The target is a bacterial tetratricopeptide repeat-containing protein.

Target sequence: MPRIVILEDPLSAREHNNLGVAYEKKGKLELAEKEYRKAIKKDKNWDIPYFNLGNIYFKKKEYRKAEEYYRKAIQLNPKNSDAMNNLSYLLYLQGKIDEAYRLIKRAISIKFKPEYIDTLKEIEEKIYESN

Starting nanobody, numbered sequentially along the chain: QVQLVESGGGLVQAGGSLRLACIASGRTSRIRAMAWFRQAPGKEREFVAAIRILSGITYYGESVKGRFTISRDNAKNTVYLQMNRLKPEDTAVYFCAAETKASSNLDEPSKYGFWGQGTQVTVSS

Co-folded model of the target and the binder:
Amino acid sequence: MPRIVILEDPLSAREHNNLGVAYEKKGKLELAEKEYRKAIKKDKNWDIPYFNLGNIYFKKKEYRKAEEYYRKAIQLNPKNSDAMNNLSYLLYLQGKIDEAYRLIKRAISIKFKPEYIDTLKEIEEKIYESN
Amino acid sequence: QVQLVESGGGLVQAGGSLRLACIASGRTSRIRAMAWFRQAPGKEREFVAAIRILSGITYYGESVKGRFTISRDNAKNTVYLQMNRLKPEDTAVYFCAAETKASSNLDEPSKYGFWGQGTQVTVSS
């Protein structure tokens, strides 16, 4: 055998992402992160693994990284309203109220979810307090 | 604290239009949302439409969606209900309501602490 055969990763981007979600549900955040990165390697233009990485970093309180991944998810899919909601809440926590407000309104205009209204209410109360 | 006065009701033929107004006075800076409800004789109060004052996000009851439009003029502390393509089943007393505590469900009357006296809308066939 003059050549060593390297077994390729047989899983699709979606299968890696699903495995990441399963690890995340079990609280195995490092394993989840690894699988989401493998999903990205298989399909770098798919928004969902970037959104999921954003959630991983948000749970780890690594907010700068969480923001980076949420913004990438939105760049890849301008209709990803969940990423908009999570980024909006993160910006709100950072005191970037005007940007947070614009972003949550975009999320709601795309899709209605009670979680988005919860985020909206927190931002609006902050605006009311400053007036 | 907050007083609400409706106007614009009246008699109209089916297929016609009316525009209701609700003027808020008093501690209007506390108002988070305003809504229209209606009550026909012998029926329970029905949600018609609501608007969040700051964001302008609107909500509609299924029976009026596509025909009615709620809007606001914050400078005048006024909310409007444009009612198009009116039907006899739209006949009711229309009430303006306001809430001063943000809530997720704007279609429930219990969420509103302030109410107008109502304005009659009658749609003849």

All structures and binding outcomes here are computed predictions rather than measurements.

The first variant carries two CDR1 mutations, S29I and R32M. Binder Ser29 only grazes target Tyr128, while Arg32 rests against that ring and forms a salt bridge with target Glu125. What the pair does is reduce predicted binding. No reliable pose emerges. The loss of the positive charge may be responsible, but the two mutations cannot be judged separately.

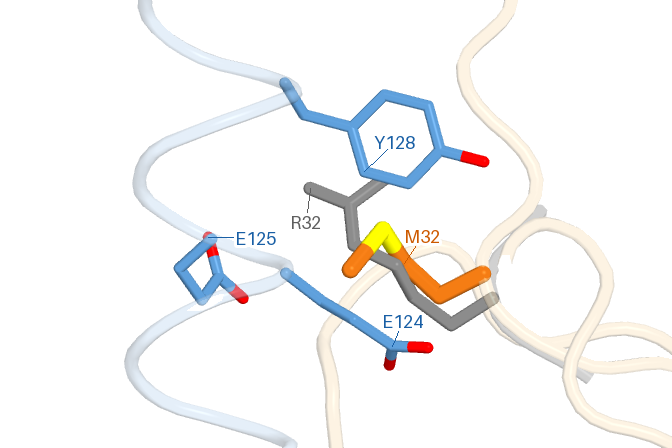
R32M beside target Glu124, Glu125 and Tyr128, with the old side chain gray, the new one orange and target residues blue. Throughout, dashed lines are the polar contacts of just the one model drawn; the text follows the consensus of the predictions, so the two can differ.

A102E puts an acid in CDR3, where alanine lies against target Lys121. The likely effect is that predicted binding gets weaker. The variant's placement is uncertain. Glutamate could in principle pair with the lysine, but nearby target Glu124 and Glu125 may repel it.

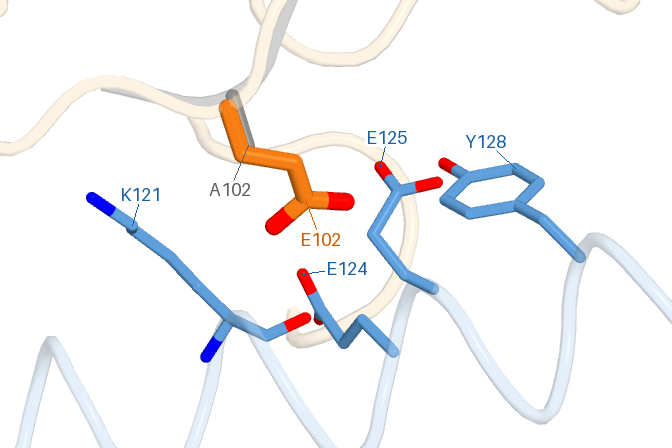
A102E overlaid on the parent's pose, with target Lys121, Glu124, Glu125 and Tyr128.

R52N replaces a CDR2 arginine that lightly touches target Ile117, Leu120 and Lys121. In its presence, modelled binding appears diminished. There are no dependable new contacts to inspect, though a short polar amide may be a poor match for this partly hydrophobic stretch of helix.

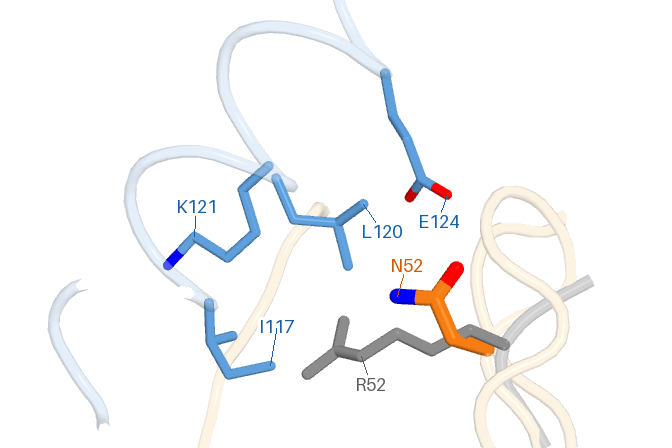
R52N overlaid on the parent's pose, with target Ile117, Leu120, Lys121 and Glu124.

R52I swaps the same lightly engaged arginine for a branched hydrophobic residue. The resulting nanobody is predicted to be a looser binder than the parent sequence. It has no well-defined pose, so contacts cannot explain the result.

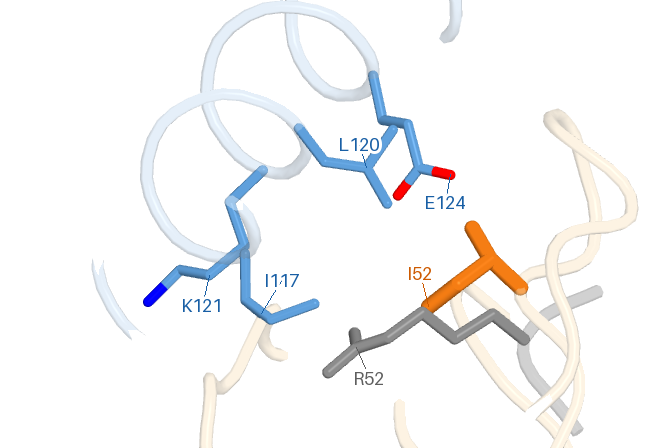
R52I with target Ile117, Leu120, Lys121 and Glu124.

S55N alters a CDR2 serine that has backbone hydrogen bonds with target Tyr101 and Glu124, plus a further hydrogen bond to Glu124. What this mutation does is lower the expected affinity. The complex is not modelled with confidence; the larger asparagine may disturb the close approach that those bonds require.

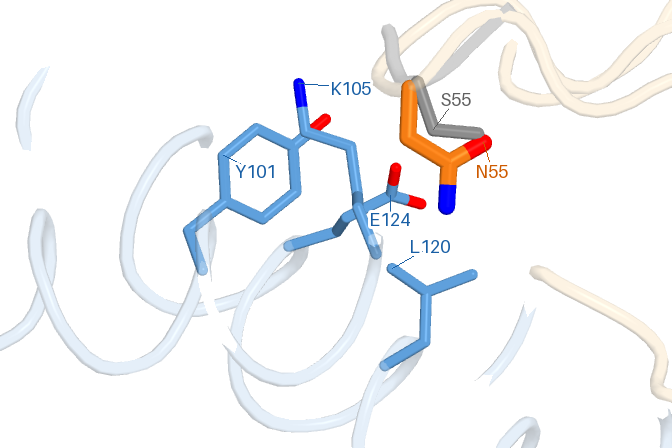
S55N overlaid on the parent's pose, with target Tyr101, Lys105, Leu120 and Glu124.

R32Y puts an aromatic ring in place of the arginine that contacts target Glu125 and Tyr128. Its likely effect is weaker binding in the prediction. No clear docking arrangement results. Tyrosine could stack on Tyr128, but it offers no positive charge to this acidic part of the target.

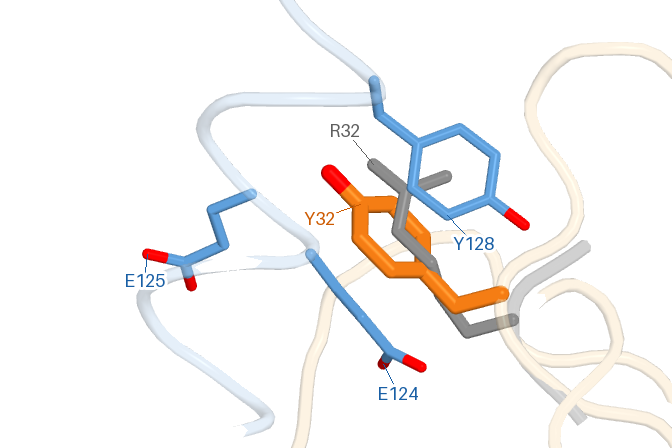
R32Y with target Glu124, Glu125 and Tyr128.

R32W trades the same arginine, with its salt bridge and ring contact, for tryptophan. With this mutation, computed binding appears reduced. The pose is again uncertain, and the result suggests that a broader aromatic surface cannot stand in for a flexible, positively charged side chain.

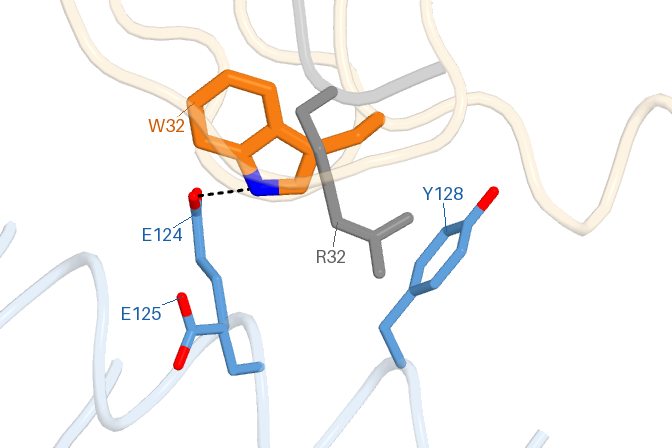
R32W with target Glu124, Glu125 and Tyr128.

A102L enlarges the CDR3 alanine that touches target Lys121. The resulting variant is predicted to bind more tightly than the parent sequence, and takes its place. Leu102 keeps the Lys121 contact and reaches target Glu124 and Tyr128, probably covering more of the helix without the repulsion a glutamate would meet.

Other contacts shift too. Binder Arg52 gains a salt bridge with target Glu124, and binder Ser55 settles against target Leu120 while losing its backbone hydrogen bond with Glu124. Binder Leu54 stops packing against target Tyr101, and binder Arg32 loses its bridge to target Glu125, so a better design need not always have that bridge.

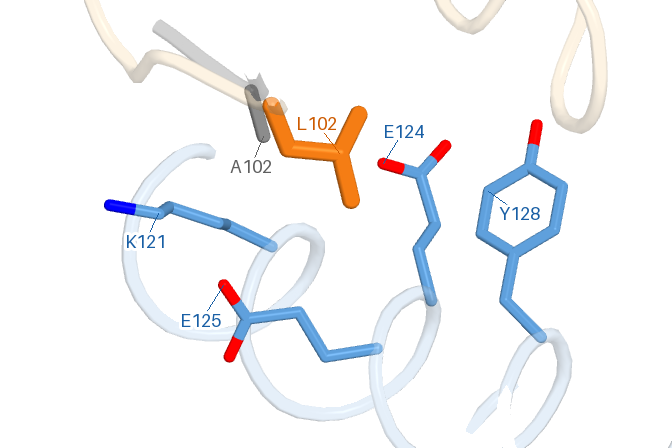
A102L with target Lys121, Glu124, Glu125 and Tyr128.

Y59F removes the hydroxyl from a CDR2 tyrosine that leans on Phe112, in a target loop. What it does is boost predicted binding, and it joins A102L in the parent sequence. Phe59 contacts target Ile117 as well as Phe112, suggesting that a wholly nonpolar ring sits more comfortably on this hydrophobic patch.

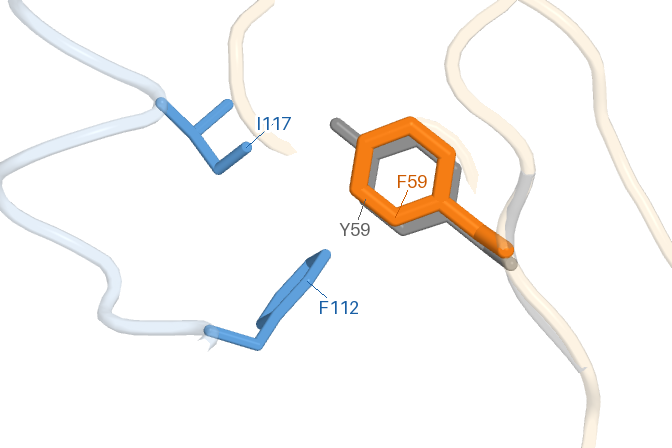
Y59F with target Phe112 and Ile117.

S104W introduces a bulky ring where a CDR3 serine hydrogen bonds to target Asp118. The expected effect is that binding gets much weaker. The nanobody cannot be placed reliably. Tryptophan lacks the serine hydroxyl and probably crowds the target helix.

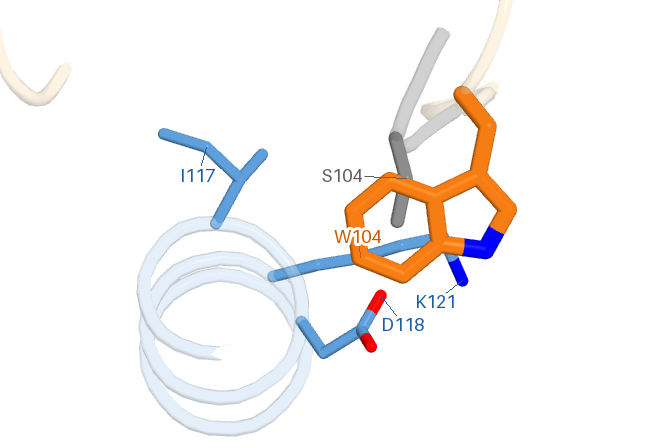
S104W with target Ile117, Asp118 and Lys121.

L54V shortens a CDR2 leucine that nestles against target Glu124, Ile127 and Tyr128 and has a backbone hydrogen bond with target Tyr101. In its presence, modelled binding appears greatly diminished. No trustworthy pose is found. Valine is still hydrophobic, so the likely problem is its shorter reach or its branching next to the backbone.

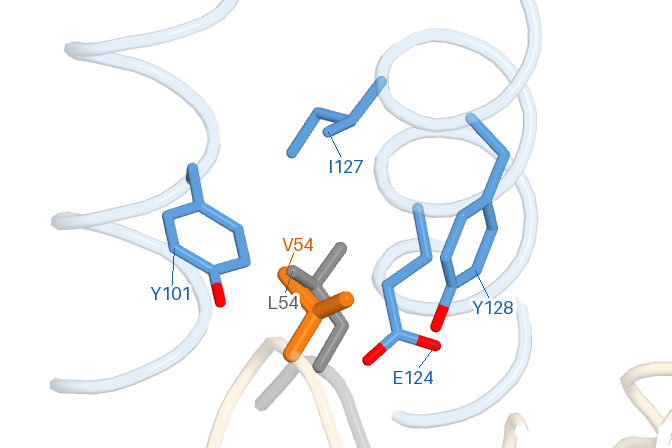
L54V with target Tyr101, Glu124, Ile127 and Tyr128.

R52I is now made in the parent sequence carrying A102L and Y59F, where Arg52 forms a salt bridge with target Glu124. The result is a tighter predicted binder, and the mutation is kept. Ile52 itself only brushes target Leu120 and Glu124. Elsewhere, binder Arg32 regains its salt bridge with target Glu125, binder Ser55 recovers its backbone hydrogen bond with Glu124, and binder Ser104 meets target Ile117. In exchange, binder Leu54 loses its backbone bond with target Tyr101, and Ser55 no longer packs against Tyr101 or Leu120.

The benefit therefore seems indirect, perhaps because the smaller residue lets the loops settle differently. The same mutation is unfavorable in the starting design, so its effect depends on the surrounding sequence.

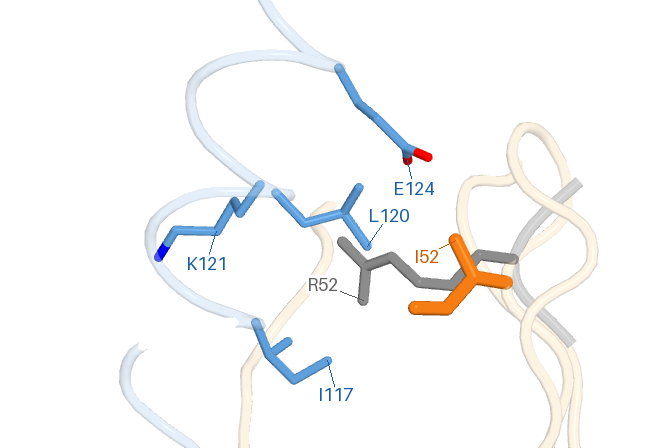
R52I in the later parent sequence, with target Ile117, Leu120, Lys121 and Glu124.

L54K places a charge where leucine now touches target Tyr101, Glu124, Ile127 and Tyr128. What this does is sharply reduce predicted binding. No convincing complex forms in the model. Although Glu124 offers a possible partner, the site is largely nonpolar and probably suits leucine's shape better than a partly buried amine.

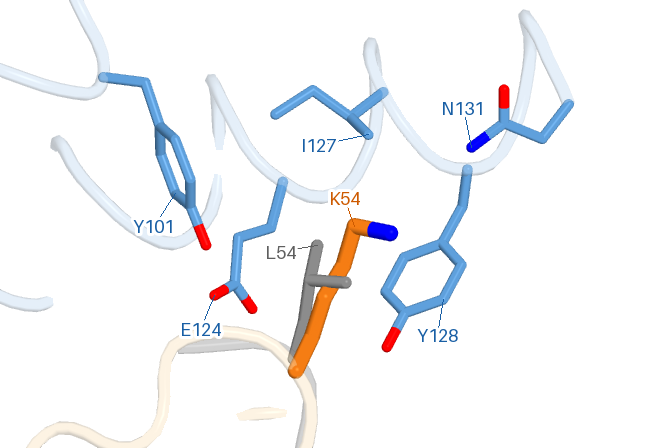
L54K with target Tyr101, Glu124, Ile127, Tyr128 and Asn131.

I52L and S103A come together. Binder Ile52 makes glancing contact with target Leu120 and Glu124, as does Ser103, in CDR3, with target Ile117. Their likely effect is that computed binding becomes far weaker. The pose is unresolved, and such faint contacts do not explain so large a drop. Either mutation, or both, might alter loop shape.

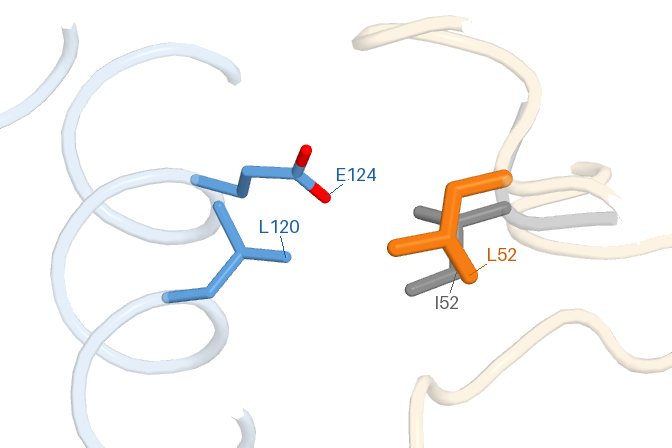
I52L with target Leu120 and Glu124.

E99M and L106F change two CDR3 residues, neither of which touches the target consistently. In their presence, predicted binding appears enhanced, and both are carried forward. Phe106 now lies against target Ile117, while Met99 still has no stable target contact. The ring may extend the hydrophobic interface and methionine may influence the loop's shape, but neither is tested alone, so neither can take the credit.

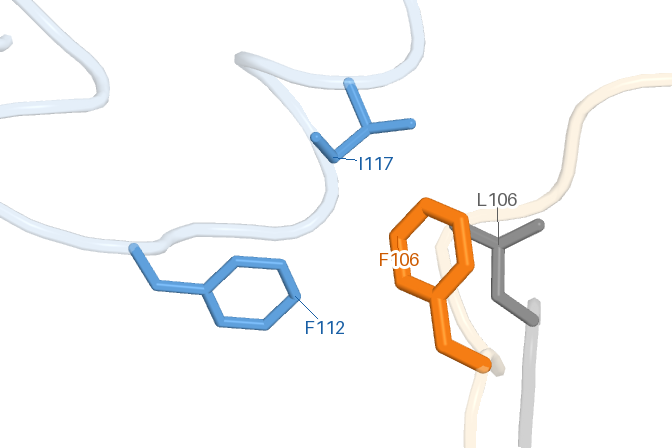
L106F with target Phe112 and Ile117.

The best design overall combines R52I, Y59F, E99M, A102L and L106F. It is predicted to bind far better than the starting nanobody, and its interface is modelled with confidence.

Final sequence: QVQLVESGGGLVQAGGSLRLACIASGRTSRIRAMAWFRQAPGKEREFVAAIIILSGITFYGESVKGRFTISRDNAKNTVYLQMNRLKPEDTAVYFCAAMTKLSSNFDEPSKYGFWGQGTQVTVSS

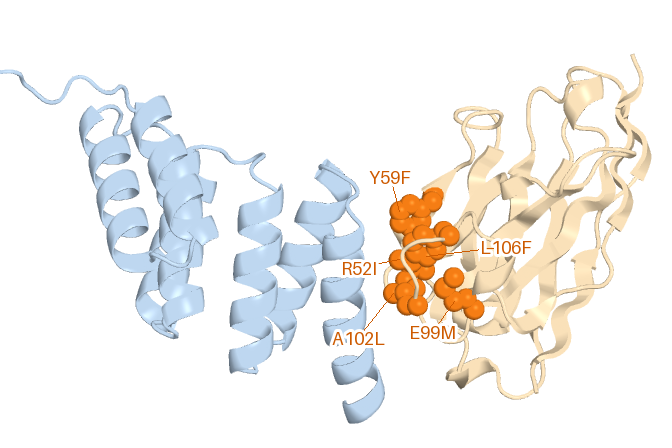
The whole final complex, with the target pale blue, the binder pale orange and side chains that differ from the start as orange spheres.

The predictions favor a binder that lays well-fitted hydrophobic side chains along the target's helical surface. Binder Leu54 covers target Glu124, Ile127 and Tyr128, and binder Leu102 ends up against target Ile117 and Lys121. Binder Ile57, Phe59 and Phe106 meet target Ile108, Phe112 and Ile117, respectively. Isoleucine is preferred at binder position 52, but only in the sequence that already has Leu102 and Phe59.

Among the binder's polar residues, the predictions favor arginine at 32, facing target Glu125 and Tyr128, and small side chains at 55 and 104. In the final model, Ser55 has backbone hydrogen bonds with target Tyr101 and Glu124, and Ser104 fits against target Pro114 and Ile117. Binder Lys101 touches the like-charged target Lys121, a possible weakness that no variant tests.

The changes they disfavor most are a shorter or charged residue at 54, a bulky one at 104, and I52L combined with S103A. They also argue against aromatic rings at 32, an acid at 102, and asparagine at 52 or 55.